Student: The target is a Next to BRCA1 central domain-containing protein from a Chloroflexota bacterium: MEQQGGVPQLRPLVRILATGCRSLGTSGQWTVSWRIDNLGDRPLEILSAWLPHDKFYSQRRQFDPGLQLPAGGTVDLDLPVACQEPPGARVENAFVILQLVLMGQTWRAFARHLITVDSAGVPQPHCQAISVHPVGVASNGGTSEE

The starting minibinder is: MSEELAELYKDYSNPKEFMDFMLALMENFSKRLAKAIEEGNDEEAEQVKEEMIEIMSDLIKELIQLIEEEAKKQ

Predicted starting complex, target first:
């Protein structure tokens, strides 16, 4: 397969890694910590983070003001997560969705995870794929807003 | 770009792979919606509908662009 159709526009380049999972003191409620690295050469802003999967769920967290993530920089992000799965369970296709701004354009990063629940009942996220998509896609580039 | 990151990044320029991604994501929303409806949680059900529409409409627009680009290769 040749290069994808057309020259790719500058897209956010991020690493998304779960770095910890701690009980909130209530069964099935966790604080999951993520490390977000900006691997690109332009600043990013993170507007929101969200986990839509019913078995590994967090409601959307908005950042106001957005989290500033300089080129080459790192930010840590905590989300409260509902996960009530027994030891040994596997949850496939648990997404982390980040809304990002790069040079005035809004994007979503979808980080697709496998969640394995360890012998102590702690959910362990494993990132398997990342894709980045423009928000408000239109054929007339540069004017997409929503 | 590191080799590790290159292995994780998906560009989904293949419409079939893009559709598989969309379906996996859609399953997240549809399971939550079904559960909210079963439990009579109208607020959660409405929220899930709004989230599904927000996310999937942008992805559908992107898929349409991929199909149009593919058709132009004729």
């Amino acid at each position: 397969m040749e290069q994808q159709g057309g020259v790719p526009q500058l897209r956010p380049l991020v690493r998304i890694l779960a770095t910890g999972c701690r009980s909130l003191g209530t069964s099935g409620q966790w604080t999951v910590s993520w490390r977000i690295d900006n691997l690109g050469d332009r600043p990013l802003e993170i507007l929101s983070a969200w986990l839509p999967h019913d078995k590994f769920y967090s409601q959307r967290r908005q950042f106001d003001p957005g989290l500033q993530l300089p080129a080459g920089g790192t930010v840590d992000l905590d989300l409260p997560v509902a996960c009530q799965e027994p030891p040994g369970a596997r949850v496939e296709n648990a997404f982390v969705i980040l809304q990002l701004v790069l040079m005035g354009q809004t994007w979503r990063a979808f980080a697709r995870h496998l969640i394995t629940v360890d012998s102590a009942g702690v959910p362990q996220p494993h990132c398997q794929a990342i894709s980045v998509h423009p928000v408000g896609v239109a054929s007339n580039g540069g004017t997409s807003e929503e | 770009m590191s080799e590790e990151l290159a292995e994780l990044y998906k560009d989904y320029s293949n419409p079939k792979e893009f559709m598989d991604f969309m379906l996996a994501l859609m399953e997240n929303f549809s399971k939550r919606l079904a559960k909210a409806i079963e439990e009579g949680n109208d607020e959660e059900a409405e929220q899930v509908k709004e989230e599904m529409i927000e996310i999937m409409s942008d992805l559908i627009k992107e898929l349409i662009q991929l199909i149009e680009e593919e058709a132009k290769k004729q």

Where do they meet?

Tutor: Binder helices 2 and 3 cover target W50, F95, F110 and H133, with acidic side chains reaching target R60 and R108. The binder's N-terminal segment pairs backbones with target I130. Every structure and binding effect here is computed rather than measured. Each variant is compared with the parent, the best design so far.

Student: Binder K61, in helix 3, grazes target V137. Is K61R harmful or helpful to the complex?

Tutor: Neither; it is predicted to be roughly neutral. Arginine keeps the charge and the glancing contact. The parent stays.

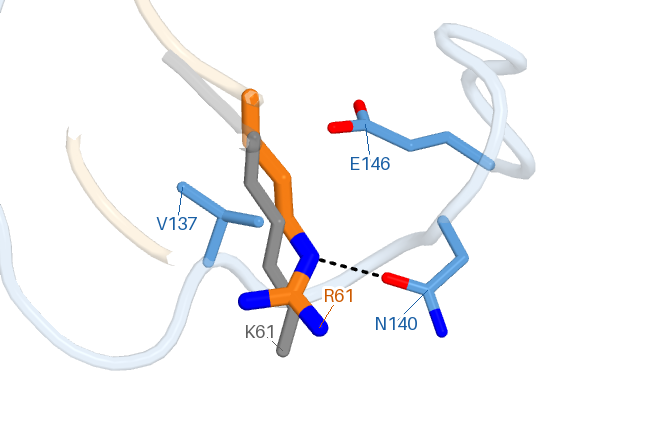
K61R is shown with target V137, N140 and E146, the old side chain gray, the new orange and the target residues blue. Here and below, any dashes link polar atoms that lie close in one sampled model; the text counts only contacts that most of the models share.

Student: What does S2D/D11L/N28E/L59Y do to affinity? Loop residues S2 and D11 lack steady contacts, N28 in helix 2 hydrogen-bonds to the target backbone at H53 and N93, and L59 in helix 3 touches target F110 and H133.

Tutor: It reduces predicted affinity and is dropped. E28 loses those backbone bonds, Y59 reaches target R108 and P134, and the binder shifts, with L11 replacing L8 in bonding to target I130. Losing asparagine's hydrogen-bond donor may matter, but no mutation is isolated.

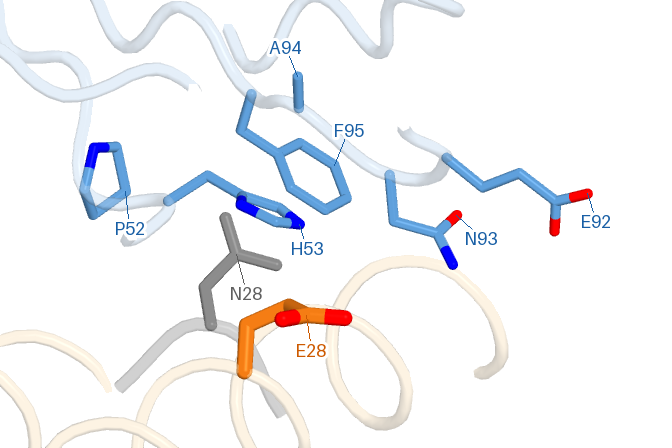
N28E is shown with target H53, N93 and F95.

Student: Q47, in helix 3, has no steady target contact. Does Q47E improve or worsen binding?

Tutor: It improves predicted binding and becomes the parent. E47 also lacks a steady partner. Elsewhere, binder F29 gains target I97 and binder E44 bonds to target Y57, but the contacts offer no direct explanation.

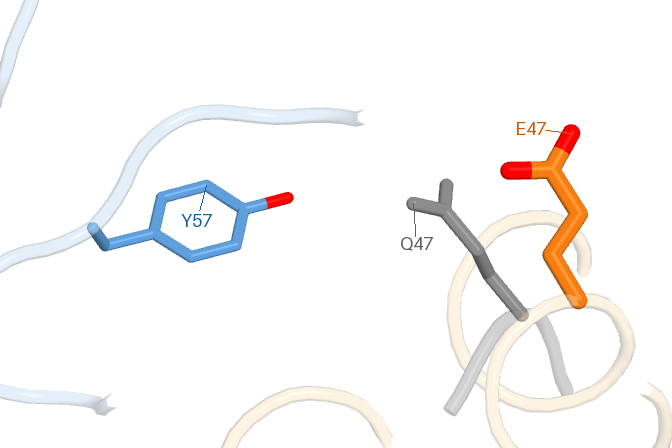
Q47E is shown with target Y57.

Student: F18, in helix 2, rests against target H133. Is F18L harmful or helpful?

Tutor: Harmful, by prediction, so F18 stays. Leucine hardly reaches that histidine, suggesting that the aromatic ring's length and flat face are useful.

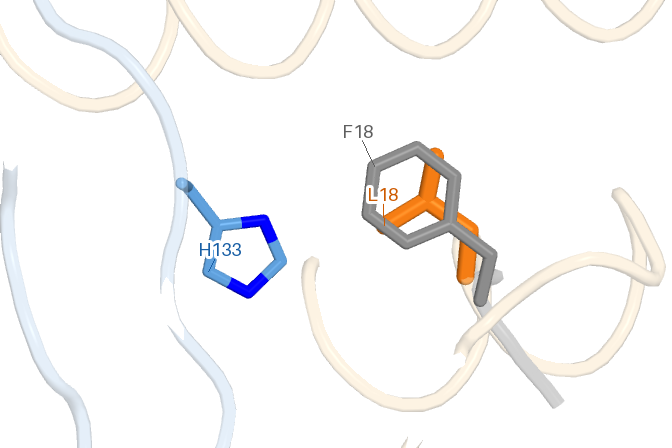
F18L is shown with target H133.

Student: L8, in helix 1, touches target Q128 and pairs backbones with target I130. What does L8E do to affinity?

Tutor: It leaves predicted affinity about the same and is not kept. The packing goes, but the backbone bond, which probably matters more, survives.

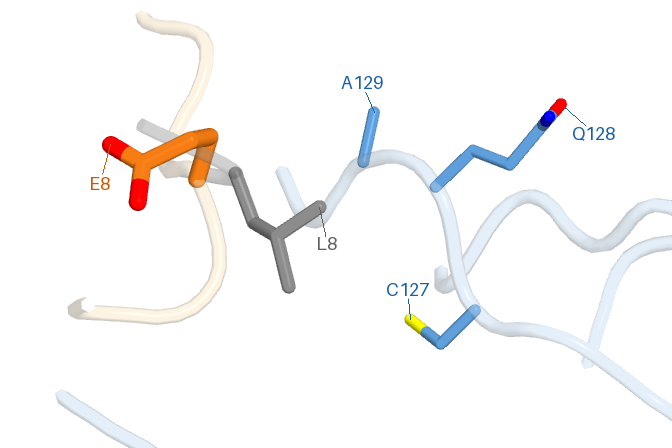
L8E is shown with target C127, Q128 and A129.

Student: Can you tell me whether R32K/A34E/E44I/E51G improves or worsens binding? In helix 2, R32 touches target Y57 and A34 has no steady partner. In helix 3, E44 bonds to target Y57, while E51 touches target W50 and salt-bridges target R60.

Tutor: It improves predicted binding, and all four join Q47E in the parent. K32 salt-bridges target D54, I44 lies against target Y57, and E34 remains free. G51 scarcely meets target W50, which now hydrogen-bonds to binder E47. Glycine may make room for that glutamate, though the credit belongs to the group.

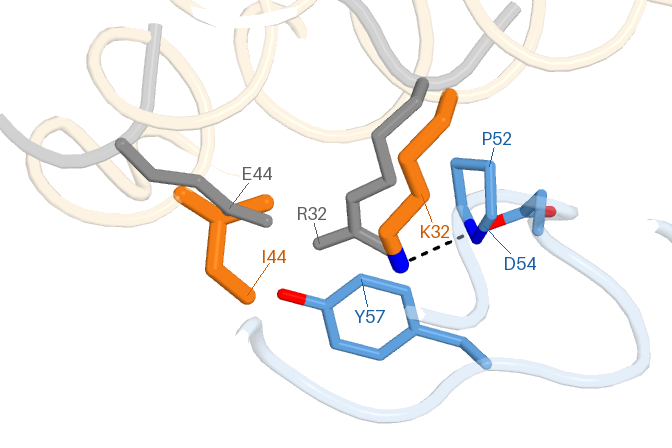
R32K/E44I is shown with target P52, D54 and Y57.

Student: Is Y9L/E47F/I55T/E62R harmful or helpful? Loop residue Y9 contacts target P12, L13, I130 and V132. In helix 3, E47 bonds to target W50, Y57 and R60, I55 sits against target W50, I97, R108 and F110, and E62 bonds to target H133.

Tutor: Roughly neutral in the prediction, so the parent stands. L9 keeps only target I130, F47 lies on target W50 and R60, T55 keeps target R108 and F110, and R62 nears the like-charged target R11. E47's hydrogen bonds seem replaceable, although effects could cancel.

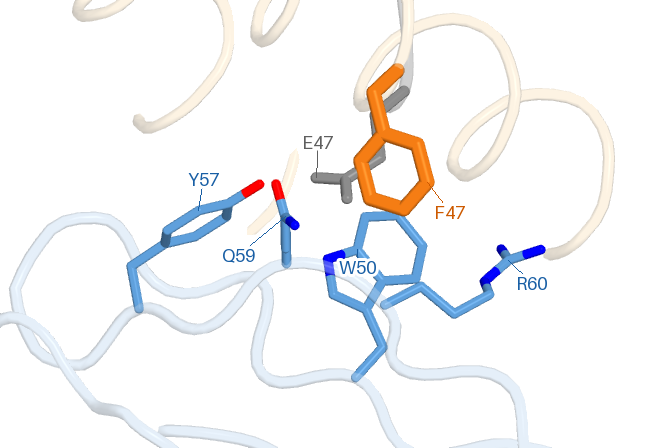
E47F is shown with target W50, Y57, Q59 and R60.

Student: What does L5W/Y9F/F21H/G51N do to affinity? Besides the Y9 and G51 contacts just described, L5 in helix 1 touches target L13 and L39, and F21 in helix 2 touches target F95, F110 and H133.

Tutor: Predicted affinity hardly moves, and the parent stays. W5 reaches target R15, F9 loses the bond to target P12, H21 keeps target F95 and F110, and N51 bonds to target R60. Gains may balance losses.

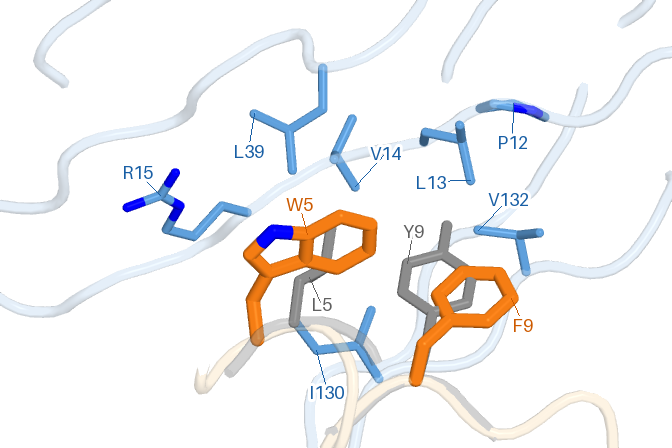
L5W/Y9F is shown with target P12, L13, R15, L39 and V132.

Student: Does I55P, replacing the isoleucine against target W50, I97, R108 and F110, improve or worsen binding?

Tutor: It greatly worsens predicted binding and is discarded. No reliable arrangement of the complex emerges. Proline lacks a backbone NH and probably disrupts helix 3, which would explain why threonine is tolerated where proline is not.

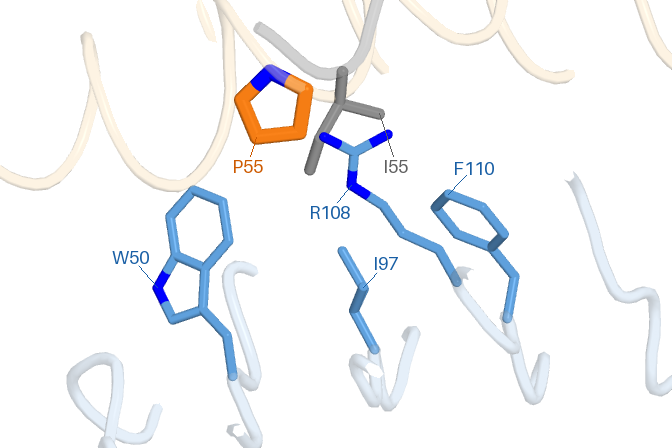
I55P, laid onto the parent's pose, is shown with target W50, I97, R108 and F110.

Student: Is L5F/L25V/K35D/L59D harmful or helpful? L5 touches target L13 and L39, and L59 target H133. In helix 2, L25 touches target F95 and F110, and K35 target D54.

Tutor: Very harmful, by prediction, so it is dropped. F5 and V25 still pack against the target, but D35 faces the like-charged target D54, and D59 only brushes target F110. Repulsion and a charge beside a hydrophobic patch are both plausible causes.

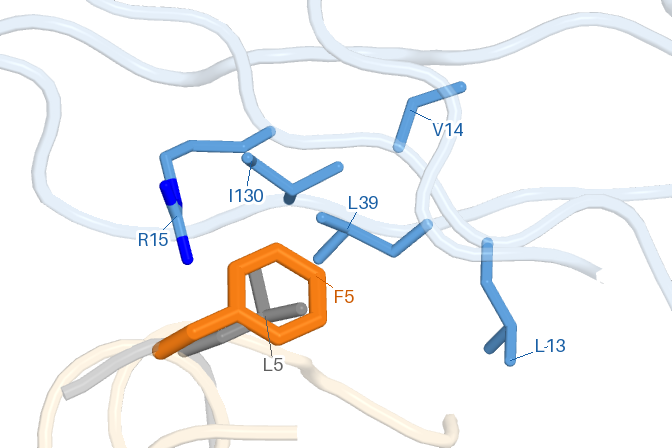
L5F is shown with target L13, V14, R15 and L39.

Student: What does E27G/I44V/I55T/E62I do to affinity? E27, in helix 2, has no steady partner; I44 touches target Y57, I55 the patch around target I97, and E62 target H133.

Tutor: It leaves modelled affinity about level, and the parent remains. V44 and T55 lose packing, while I62 meets target H133 and P134, perhaps compensating.

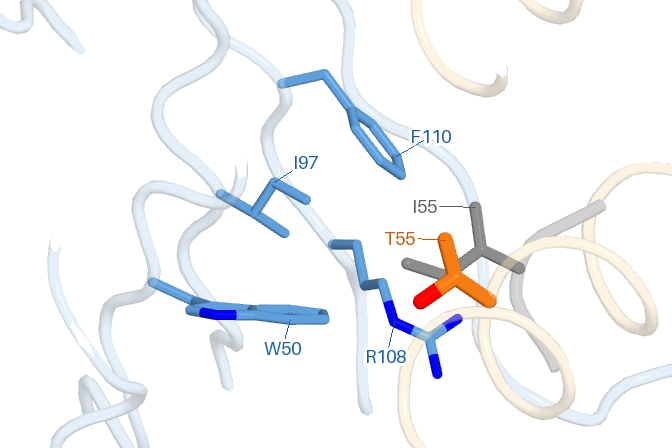
I55T is shown with target W50, I97, R108 and F110.

Student: A24, in helix 2, touches target N93 and F95. Does A24S improve or worsen binding?

Tutor: Neither; the prediction looks neutral, and alanine stays. Serine keeps both contacts, presumably because it is also small.

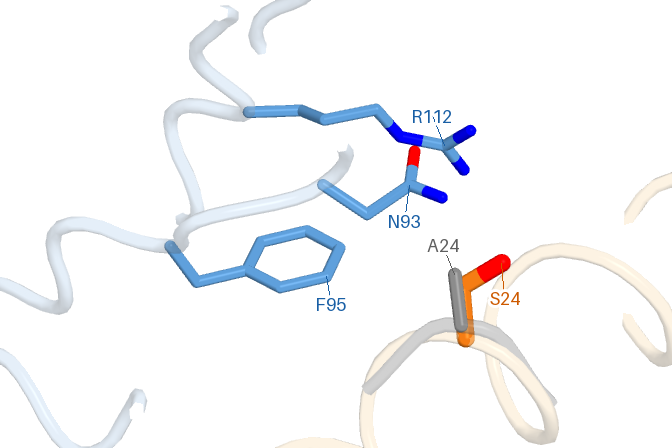
A24S is shown with target N93, F95 and R112.

Student: Loop residue Y12 leans on target S131. Is Y12Q harmful or helpful?

Tutor: Neither, as computed, and it is not kept. Glutamine retains that contact and bonds to the backbone of target V132, so the ring seems dispensable.

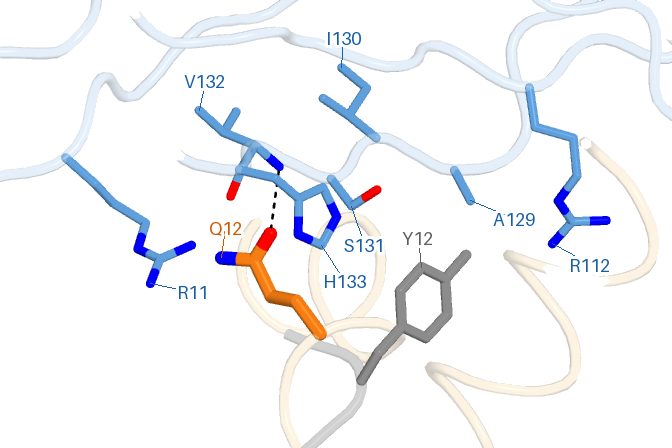
Y12Q is shown with target S131 and V132.

Student: Y9 bonds to target P12's backbone and touches target L13, I130 and V132. What does Y9W do to affinity?

Tutor: It leaves expected affinity much the same, so tyrosine stays. Tryptophan holds only target L13 and V132, suggesting that the hydrogen bond is not essential.

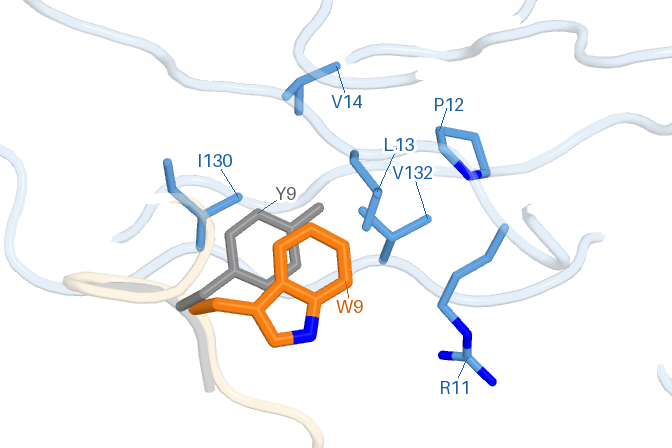
Y9W is shown with target P12, L13, I130 and V132.

Student: Does L25M/F29R/E43I/L59F improve or worsen binding? L25 touches target F95 and F110, F29 in helix 2 covers target W50, P52 and I97, E43 in helix 3 bonds to target Q59, and L59 touches target H133.

Tutor: It sharply worsens predicted binding and is dropped. M25 and F59 add contacts, but R29 loses target I97, I43 has no steady partner, and binder A24 loses its packing. A charge on this hydrophobic surface is a likely cost, though not isolated.

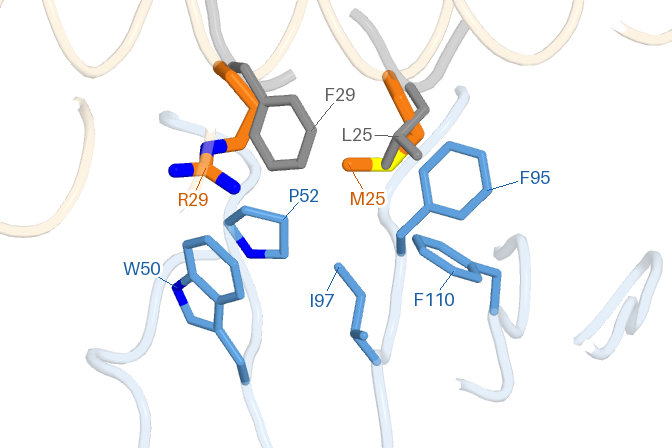
L25M/F29R is shown with target W50, P52, F95, I97 and F110.

Student: Is L5E/L8E/E62I/I64V harmful or helpful? L5 touches target L13 and L39, L8 target Q128 and I130, and E62 target H133; I64, in helix 3, has no steady contact.

Tutor: Roughly neutral by prediction, leaving the parent in place. E5 salt-bridges target R15, E8 keeps its backbone bond, and I62 lies along target H133, P134 and V137. These may offset the lost leucine packing.

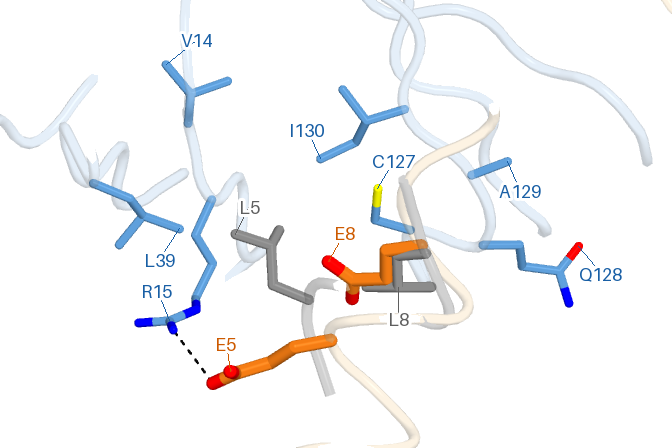
L5E/L8E is shown with target R15, L39, Q128 and I130.

Student: What does F18Q/F29Q/E47D/E62L do to affinity? F18 and E62 contact target H133, F29 target W50, P52 and I97, and E47 target W50, Y57, Q59 and R60.

Tutor: It greatly reduces predicted affinity and is discarded. The binder shifts: Q18 moves to target S131, Q29 keeps only target P52, and D47 skims target Y57, while L62 stays on target H133. Losing both aromatic rings probably contributes.

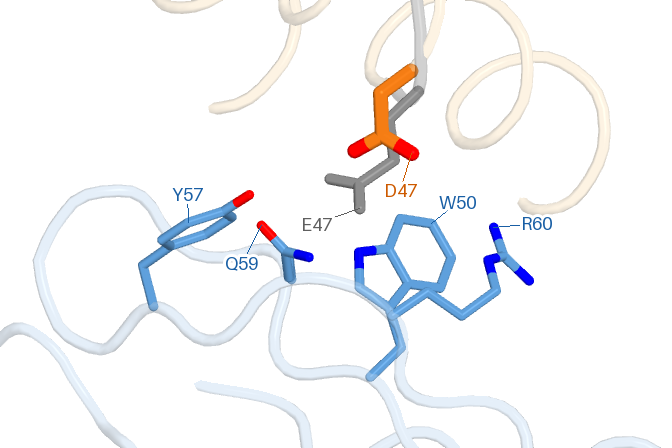
E47D is shown with target W50, Y57, Q59 and R60.

Student: Which design is best overall?

Tutor: R32K/A34E/E44I/Q47E/E51G, which has a confidently modelled interface and is predicted to bind better than the start: MSEELAELYKDYSNPKEFMDFMLALMENFSKKLEKAIEEGNDEIAEEVKEGMIEIMSDLIKELIQLIEEEAKKQ

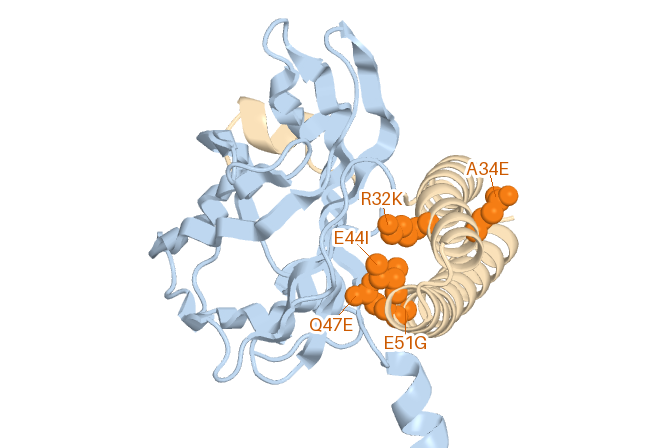
The final complex shows the target in pale blue and the binder in pale orange, with side chains that differ from the start as orange spheres.

Student: What does this target want from a binder?

Tutor: The predictions favor a hydrophobic face, binder F18, F21, L25, F29, I55 and L59, over target W50, F95, I97, F110 and H133. The case for an aromatic ring is direct at F18, while replacements of L25, F29 and L59 lose out in groups and are never tried alone. Around that face, the favored design has N28 bonding to the target backbone, K32 beside target D54, I44 on target Y57, glutamate at 47, and E54 and D58 facing target arginines.

Binder positions 5, 8, 9, 12, 61 and 62 appear tolerant, and 24 accepts alanine or serine. The predictions argue against proline at 55 and, less directly, against polar residues at 29, charge or aromatic bulk at 59, and an acid facing target D54.